The target was a SUKH-4 immunity protein from Thermoactinomyces, or possibly one domain of it.

Target sequence: MAELTKELKAFWKDQLVPFHHEQLPQSGLSDSTLTFLSSVGLPLDSEKVKGSPFYLHFYDQPKMKRDHEGEDYLMIAENEGNEIGIHCQTDCLYYLDSFFAKGKRWMNADLSTFLMFLKIYLRHQPQLIDSMETGDEERIRGIVGEIKRQFHQFDPKALGEEETYWAVILEQVEDGLIC

The starting design was a 73-residue minibinder with the sequence: MTFEEKIKKVIRFLSFLKDVPPEEKEEFFEYGDEIKSLDSLEDAIELTEFRIETTDSPSFKFDGEIILKLLKK

Predicted structure:
Amino acid sequence: MAELTKELKAFWKDQLVPFHHEQLPQSGLSDSTLTFLSSVGLPLDSEKVKGSPFYLHFYDQPKMKRDHEGEDYLMIAENEGNEIGIHCQTDCLYYLDSFFAKGKRWMNADLSTFLMFLKIYLRHQPQLIDSMETGDEERIRGIVGEIKRQFHQFDPKALGEEETYWAVILEQVEDGLIC
Amino acid sequence: MTFEEKIKKVIRFLSFLKDVPPEEKEEFFEYGDEIKSLDSLEDAIELTEFRIETTDSPSFKFDGEIILKLLKK
């Protein structure tokens, strides 16, 4: 926990914007999620997460929503109208997908692993861009393999199925569709 | 790669559309519904080519070409 927080703050620096308690719902969030949002924050000021392949817009005013099954989520970001929510009972993150028949894709076990995954990807992204520009499929596969190894170290469930958020991102990178 | 696997990849690509203006999104939803209903790769390619040729959406012209590459591989 404390070591992971130090790594996140070192990479994200002033791009992380902690939330004041008035910006957060008064109830429904776990202590760990509340502590993370108030002391670490989200990368609201990051230009890199707003671009390819994420196109993420983090909300400065997260809102609670309840799904059709009665489960409560804190909505923290969107990608072109598809929202990212924290499942309040489990702290897991889901990508709410308007095209996917199940309606949501599992992302990460918690906020800290999600921000670590973004960091890991962003550190490899320049080499991915270069490899795609030269059409070097073998190098792309090697870089994706290294990303998968690091992802598995922090959150192995994020690649446990082919339809998870990160599995789809890495599939499309490996297919040369995004970088 | 089977036809079913290609359609799954197309739907996953549509799930992660990038920087599409709100006024162009309806065409992607219509396309997504149509391509899910098709039974053959040949029909999927024909639909995609037809949509690319006839669309007024610059986003769909761009992303449609990516989808074509996916279907033809």

The site on the target combined a helical stretch (Y165, V168, I169, E171, Q172, D175), strand residues (N79, N82, Y95, R105) and loop residues (S52, P53, Y55, E80, G81, D97, S98, F99, E163, L177, I178). It thus mixed aromatic and aliphatic surface with polar, largely acidic groups. The starting design met it through helix 1, the following loop and helix 2. All structures and effects described here were computed, not measured by experiment. Each variant was built on, and compared with, the working design, meaning the best one up to that point.

With R12→Y + K18→Q applied, binding to the target was predicted to be enhanced. In binder helix 1, R12 had formed salt bridges with target E163 and E171. Tyrosine gave these up but hydrogen-bonded to E163, lay against E163, V168, E171 and Q172, and kept the backbone hydrogen bond to Q172. Binder K9 meanwhile gained a salt bridge with E171. In the binder loop, K18 had only rested on target Y55, whereas glutamine also hydrogen-bonded to S52 and the P53 backbone and contacted P53 and I178. A broad ring and a neutral amide may have fitted these partly nonpolar surfaces better than long cations, although their contributions could not be separated. Both substitutions entered the working design.

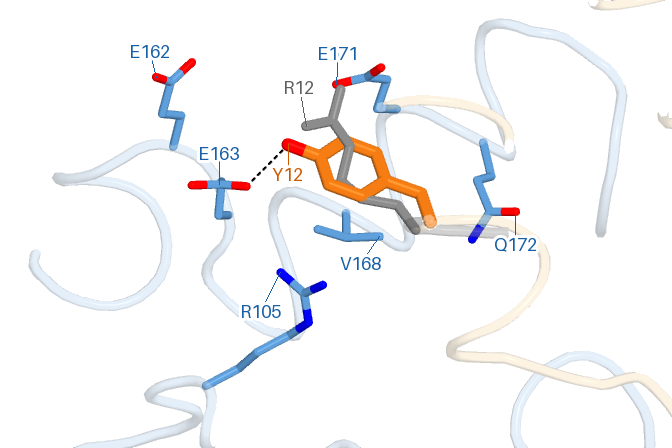
R12→Y beside target E163, V168, E171 and Q172, with the old side chain in gray, the new one in orange and target residues in blue. Dashes in these pictures mark polar contacts in a single prediction; the text follows the consensus of the predictions, so the two can differ.

For D19→G, predicted binding was greatly weakened. In the binder loop, D19 had leaned on target Y55 and made a backbone hydrogen bond to E80, despite lying close to that residue's like charge. Glycine only grazed both, and binder I11 and L14 lost contact with target F99. The aspartate's support for the loop probably outweighed any repulsion, since glycine offers no side chain and adds flexibility. The substitution was dropped.

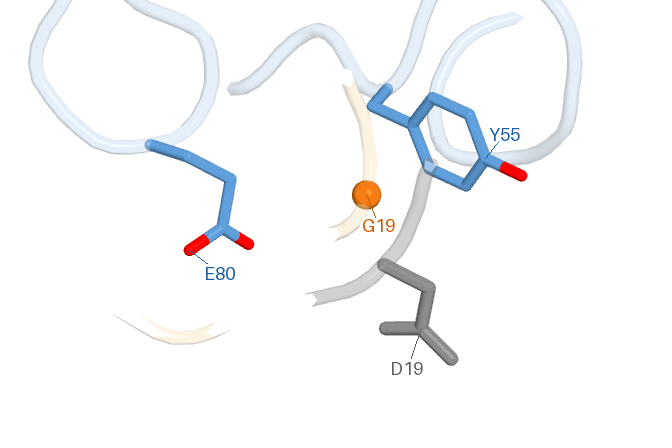
D19→G with target Y55 and E80.

Modelled binding after K25→M moved sharply downward. From binder helix 2, K25 had lain against target E80, forming a salt bridge with it and a hydrogen bond to its backbone. The variant could not be placed reliably on the target, so its contacts were unknown. Methionine has a similar shape but no charged amine, which suggested that the polar link mattered. K25 was retained.

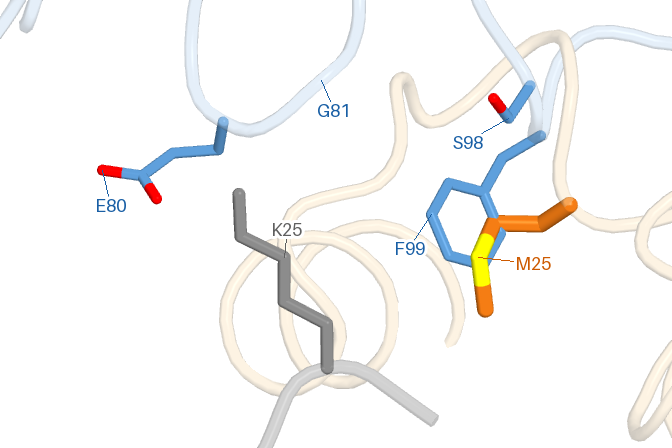
K25→M near target E80, G81 and F99, with the variant overlaid on the working design's pose.

The K8→L variant's affinity was estimated to be far lower than that of the working design. In binder helix 1, K8 had formed a salt bridge with target E162, while leucine merely brushed E163. Binder I11 also moved from target F99 to F100 and A101. A nonpolar side chain presumably had little to offer this acidic edge of the site, and lysine stayed.

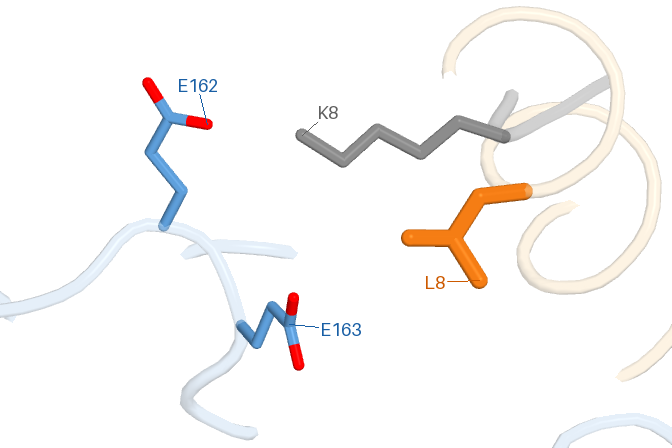
K8→L with target E162 and E163.

D19→G + F29→Y was predicted to reduce affinity severely. Binder G19 made a backbone hydrogen bond to target N79 in place of the aspartate's contacts with Y55 and E80. In helix 2, Y29 rested on target F99 as the phenylalanine had. The binder shifted as a whole, and its Y12 lost the hydrogen bonds to target E163 and Q172. Because D19→G had already scored poorly alone, it was the likelier cause. The pair was not kept.

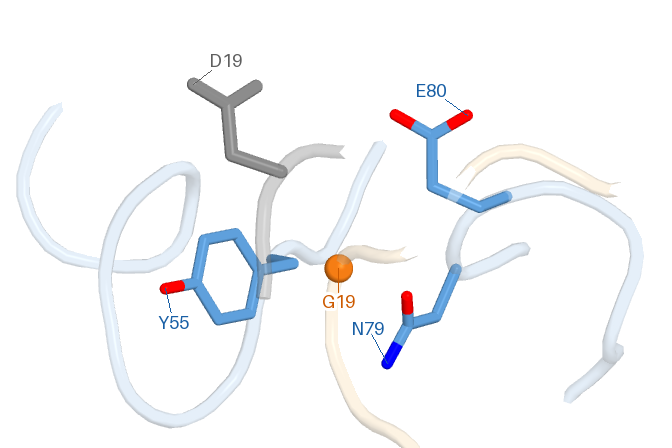
D19→G in the double variant, with target Y55, N79 and E80.

With Q18→M applied, binding was expected to be much reduced. No dependable model of the complex emerged. In the binder loop, Q18 had combined hydrogen bonds to target S52 and the P53 backbone with packing against P53, Y55 and I178. Methionine could supply similar bulk but not the amide, so nonpolar contact alone seemed insufficient here. The working design was unchanged.

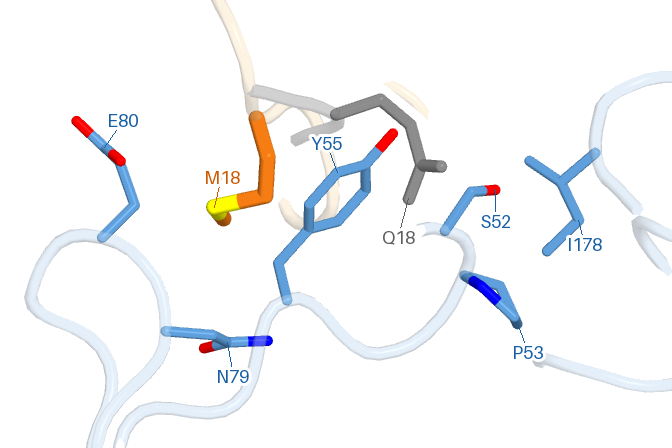
Q18→M with target S52, P53, Y55 and I178.

For Y12→A + Q18→K, the computed result was weaker binding. Binder A12 kept contact with target V168 and the backbone hydrogen bond to Q172, but lost the tyrosine's wider coverage and its hydrogen bond to E163. Lysine at binder position 18 again touched only target Y55. Both positions thus made fewer interactions, and the decline could not be assigned to either alone. Y12 and Q18 remained.

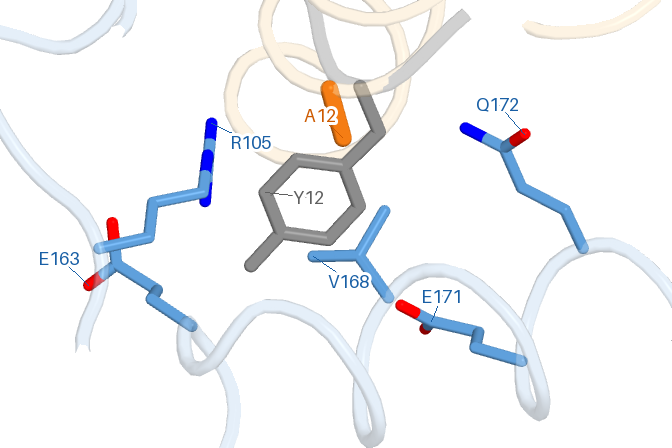
Y12→A with target E163, V168, E171 and Q172.

After F13→Y, modelled binding fell steeply. In binder helix 1, F13 had made only slight contact with target Q172, and tyrosine settled against L177. However, the hydrogen bonds from binder S15 to target R105 and from binder Q18 to the target P53 backbone disappeared. Accommodating the added hydroxyl may have disturbed these neighboring interactions. Phenylalanine was kept.

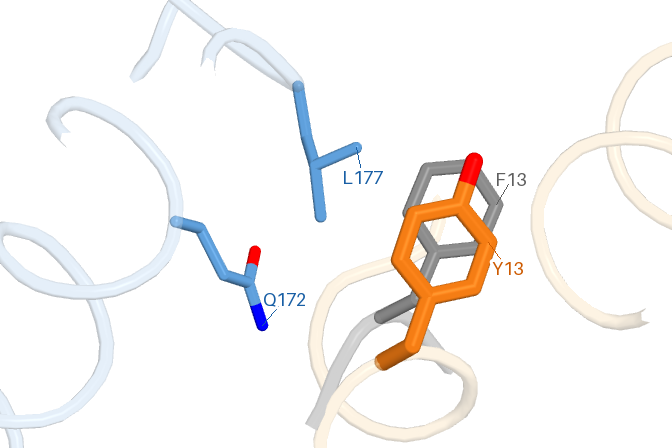
F13→Y with target Q172 and L177.

The affinity of the Q18→R + I66→T variant was estimated to lie far below that of the working design. Its position on the target was too uncertain to read new contacts. Arginine replaced the binder loop's amide near target S52 and P53 with a larger, charged group. Threonine introduced polarity into binder helix 4, where I66 had scarcely reached target L177. Either could have been responsible, and neither was adopted.

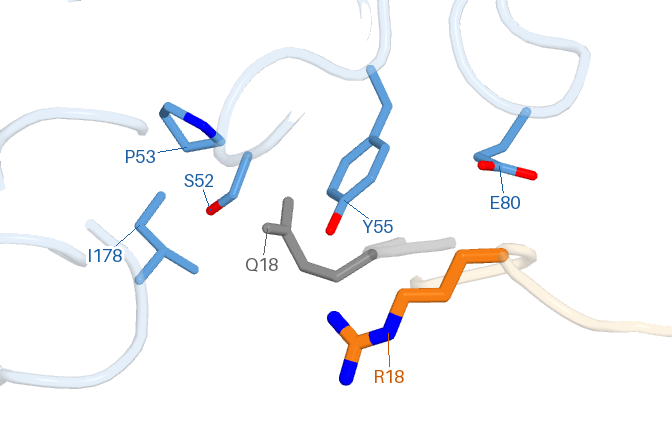
Q18→R near target S52, P53, Y55 and I178, with the variant overlaid on the working design's pose.

F16→M was predicted to cause a large loss of affinity. In the binder loop, F16 had nestled among target Y95, Y165, V168 and I169. Methionine reached the same residues, but the binder shifted and its I11 and L14 left target F99. A flexible chain probably held this hydrophobic pocket less firmly than a rigid ring. F16 was retained.

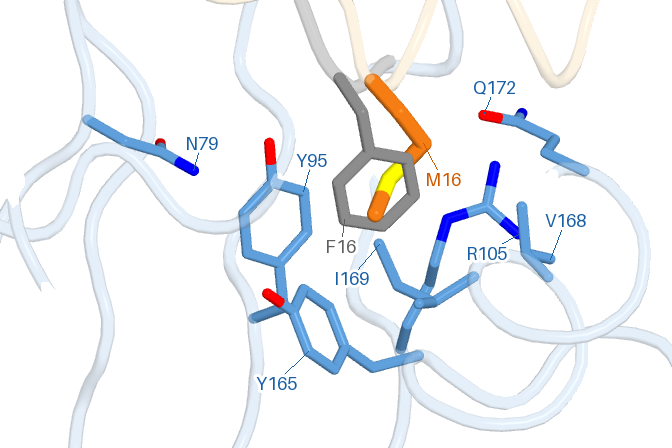
F16→M among target Y95, Y165, V168 and I169.

With G32→S applied, predicted binding was substantially reduced. In binder helix 2, G32 had been at the edge of contact with target F99, and serine pressed against it. Binder S15 lost its hydrogen bond to target R105, and binder L17 lost contact with target E80. Even a small side chain may have crowded F99 and displaced the binder slightly. Glycine stayed.

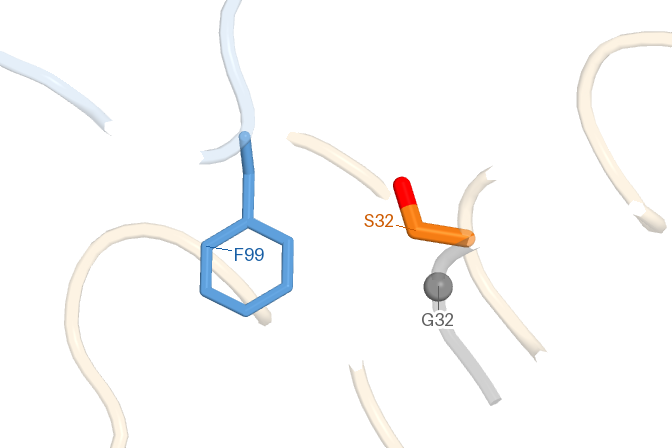
G32→S beside target F99.

For L17→Y, computed binding was much weaker. In the binder loop, L17 had lain against target E80, whereas tyrosine made only glancing contact with Y55 and N79. Binder Y12 also lost its backbone hydrogen bond to target Q172. The larger ring apparently could not take over the leucine's place, and the substitution was discarded.

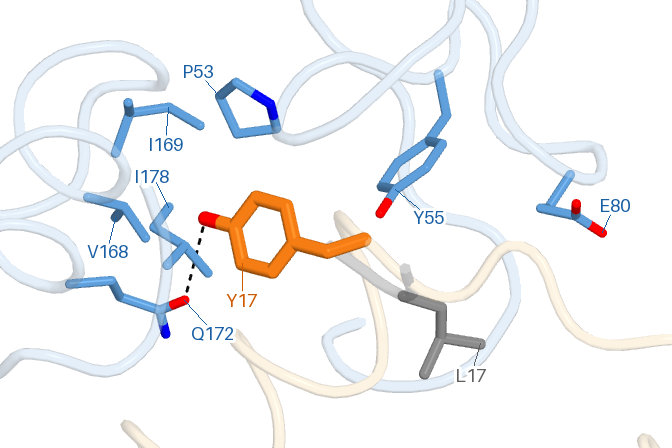
L17→Y with target P53, Y55, E80 and Q172.

Following F16→R + K25→R, modelled binding dropped sharply. No reliable pose was obtained. The first substitution put a charge on the binder residue that had filled the hydrophobic pocket at target Y95, Y165, V168 and I169. The second preserved the positive charge facing target E80 but changed its shape. The first was chemically the more suspect, though neither was tested alone, and neither was kept.

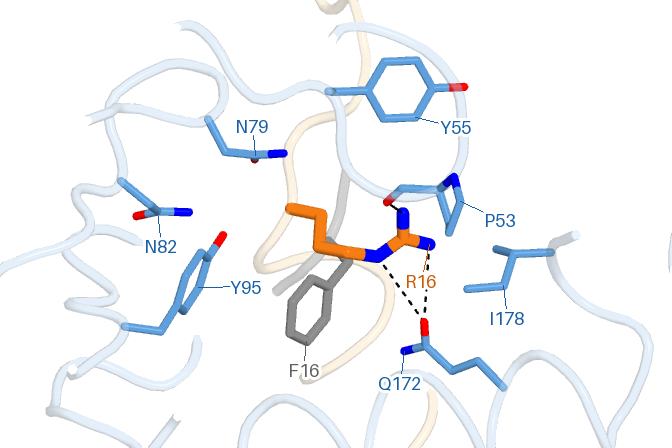
F16→R near target N82, Y95 and Q172, with P53, Y55 and I178 also drawn.

The F29→Y variant's affinity was estimated to be higher than that of the working design. In binder helix 2, tyrosine preserved the phenylalanine's contact with target F99 and extended it to S98. Binder L17 also reached F99, and new backbone hydrogen bonds joined binder F13 to target Q172 and binder V20 to target E80. The hydroxyl-bearing ring may have suited this partly polar loop and helped seat the binder. The same substitution had not offset D19→G earlier, but with D19 present it was carried forward.

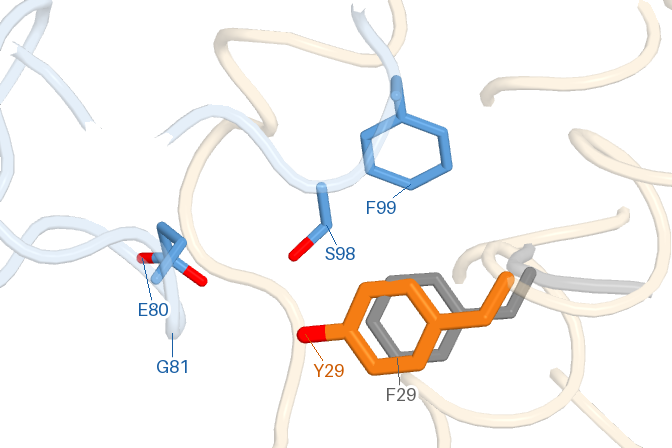
F29→Y with target E80, G81, S98 and F99.

K69→N + K73→A was predicted to reduce affinity greatly. Neither binder position, in helix 4 and at the chain end respectively, made persistent contact with the target before or after. Binder I11 nevertheless left target F99, and binder Y12 lost packing against target E171 and Q172. Local contacts did not explain this result, although removing positive charge might have lessened attraction to the acidic site. Both lysines were kept.

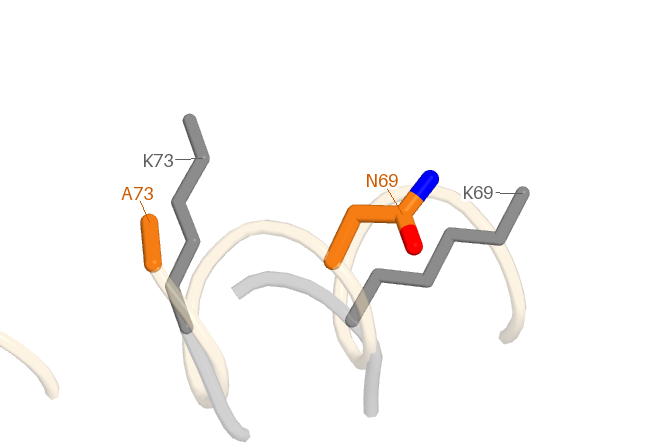
K69→N + K73→A, with no target residue close enough to be drawn.

The best design overall therefore carried R12→Y + K18→Q + F29→Y. It had a confidently modelled interface and was predicted to bind far better than the starting design.

Final sequence: MTFEEKIKKVIYFLSFLQDVPPEEKEEFYEYGDEIKSLDSLEDAIELTEFRIETTDSPSFKFDGEIILKLLKK

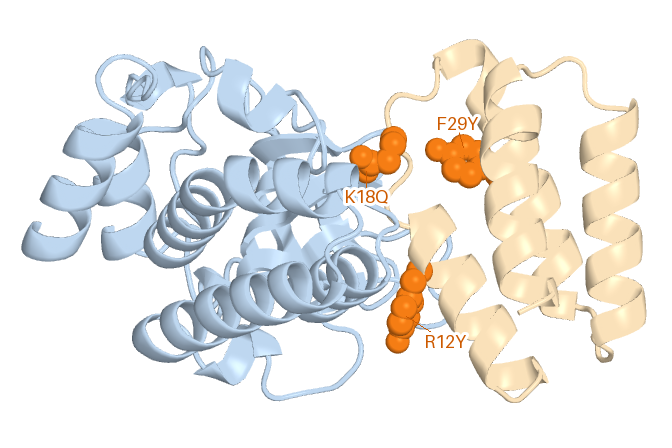
The final complex, with the target in pale blue, the binder in pale orange and the side chains that differ from the start as orange spheres.

The predictions favored a binder with a rigid aromatic ring at position 16, in the pocket of target Y95, Y165, V168 and I169. Beside it, binder S15, which was never varied, hydrogen-bonded to target N82, Y95, D97 and R105. Tyrosine at binder position 12, across target E163, V168, E171 and Q172, was favored together with glutamine at 18, against target S52, P53 and Y55. Target F99 was best surrounded by binder I11, L14, L17 and Y29, with glycine at 32 leaving room. Around target E80, the models preferred binder D19 and K25, while binder K8 and K9 offered positive charge to the other acidic residues. They disfavored trading lysines 8 and 25 or the amide at 18 for nonpolar groups, placing glycine at 19, and enlarging positions 13, 17 or 32. Even removing the lysines at 69 and 73 together, away from the interface, was predicted to be costly.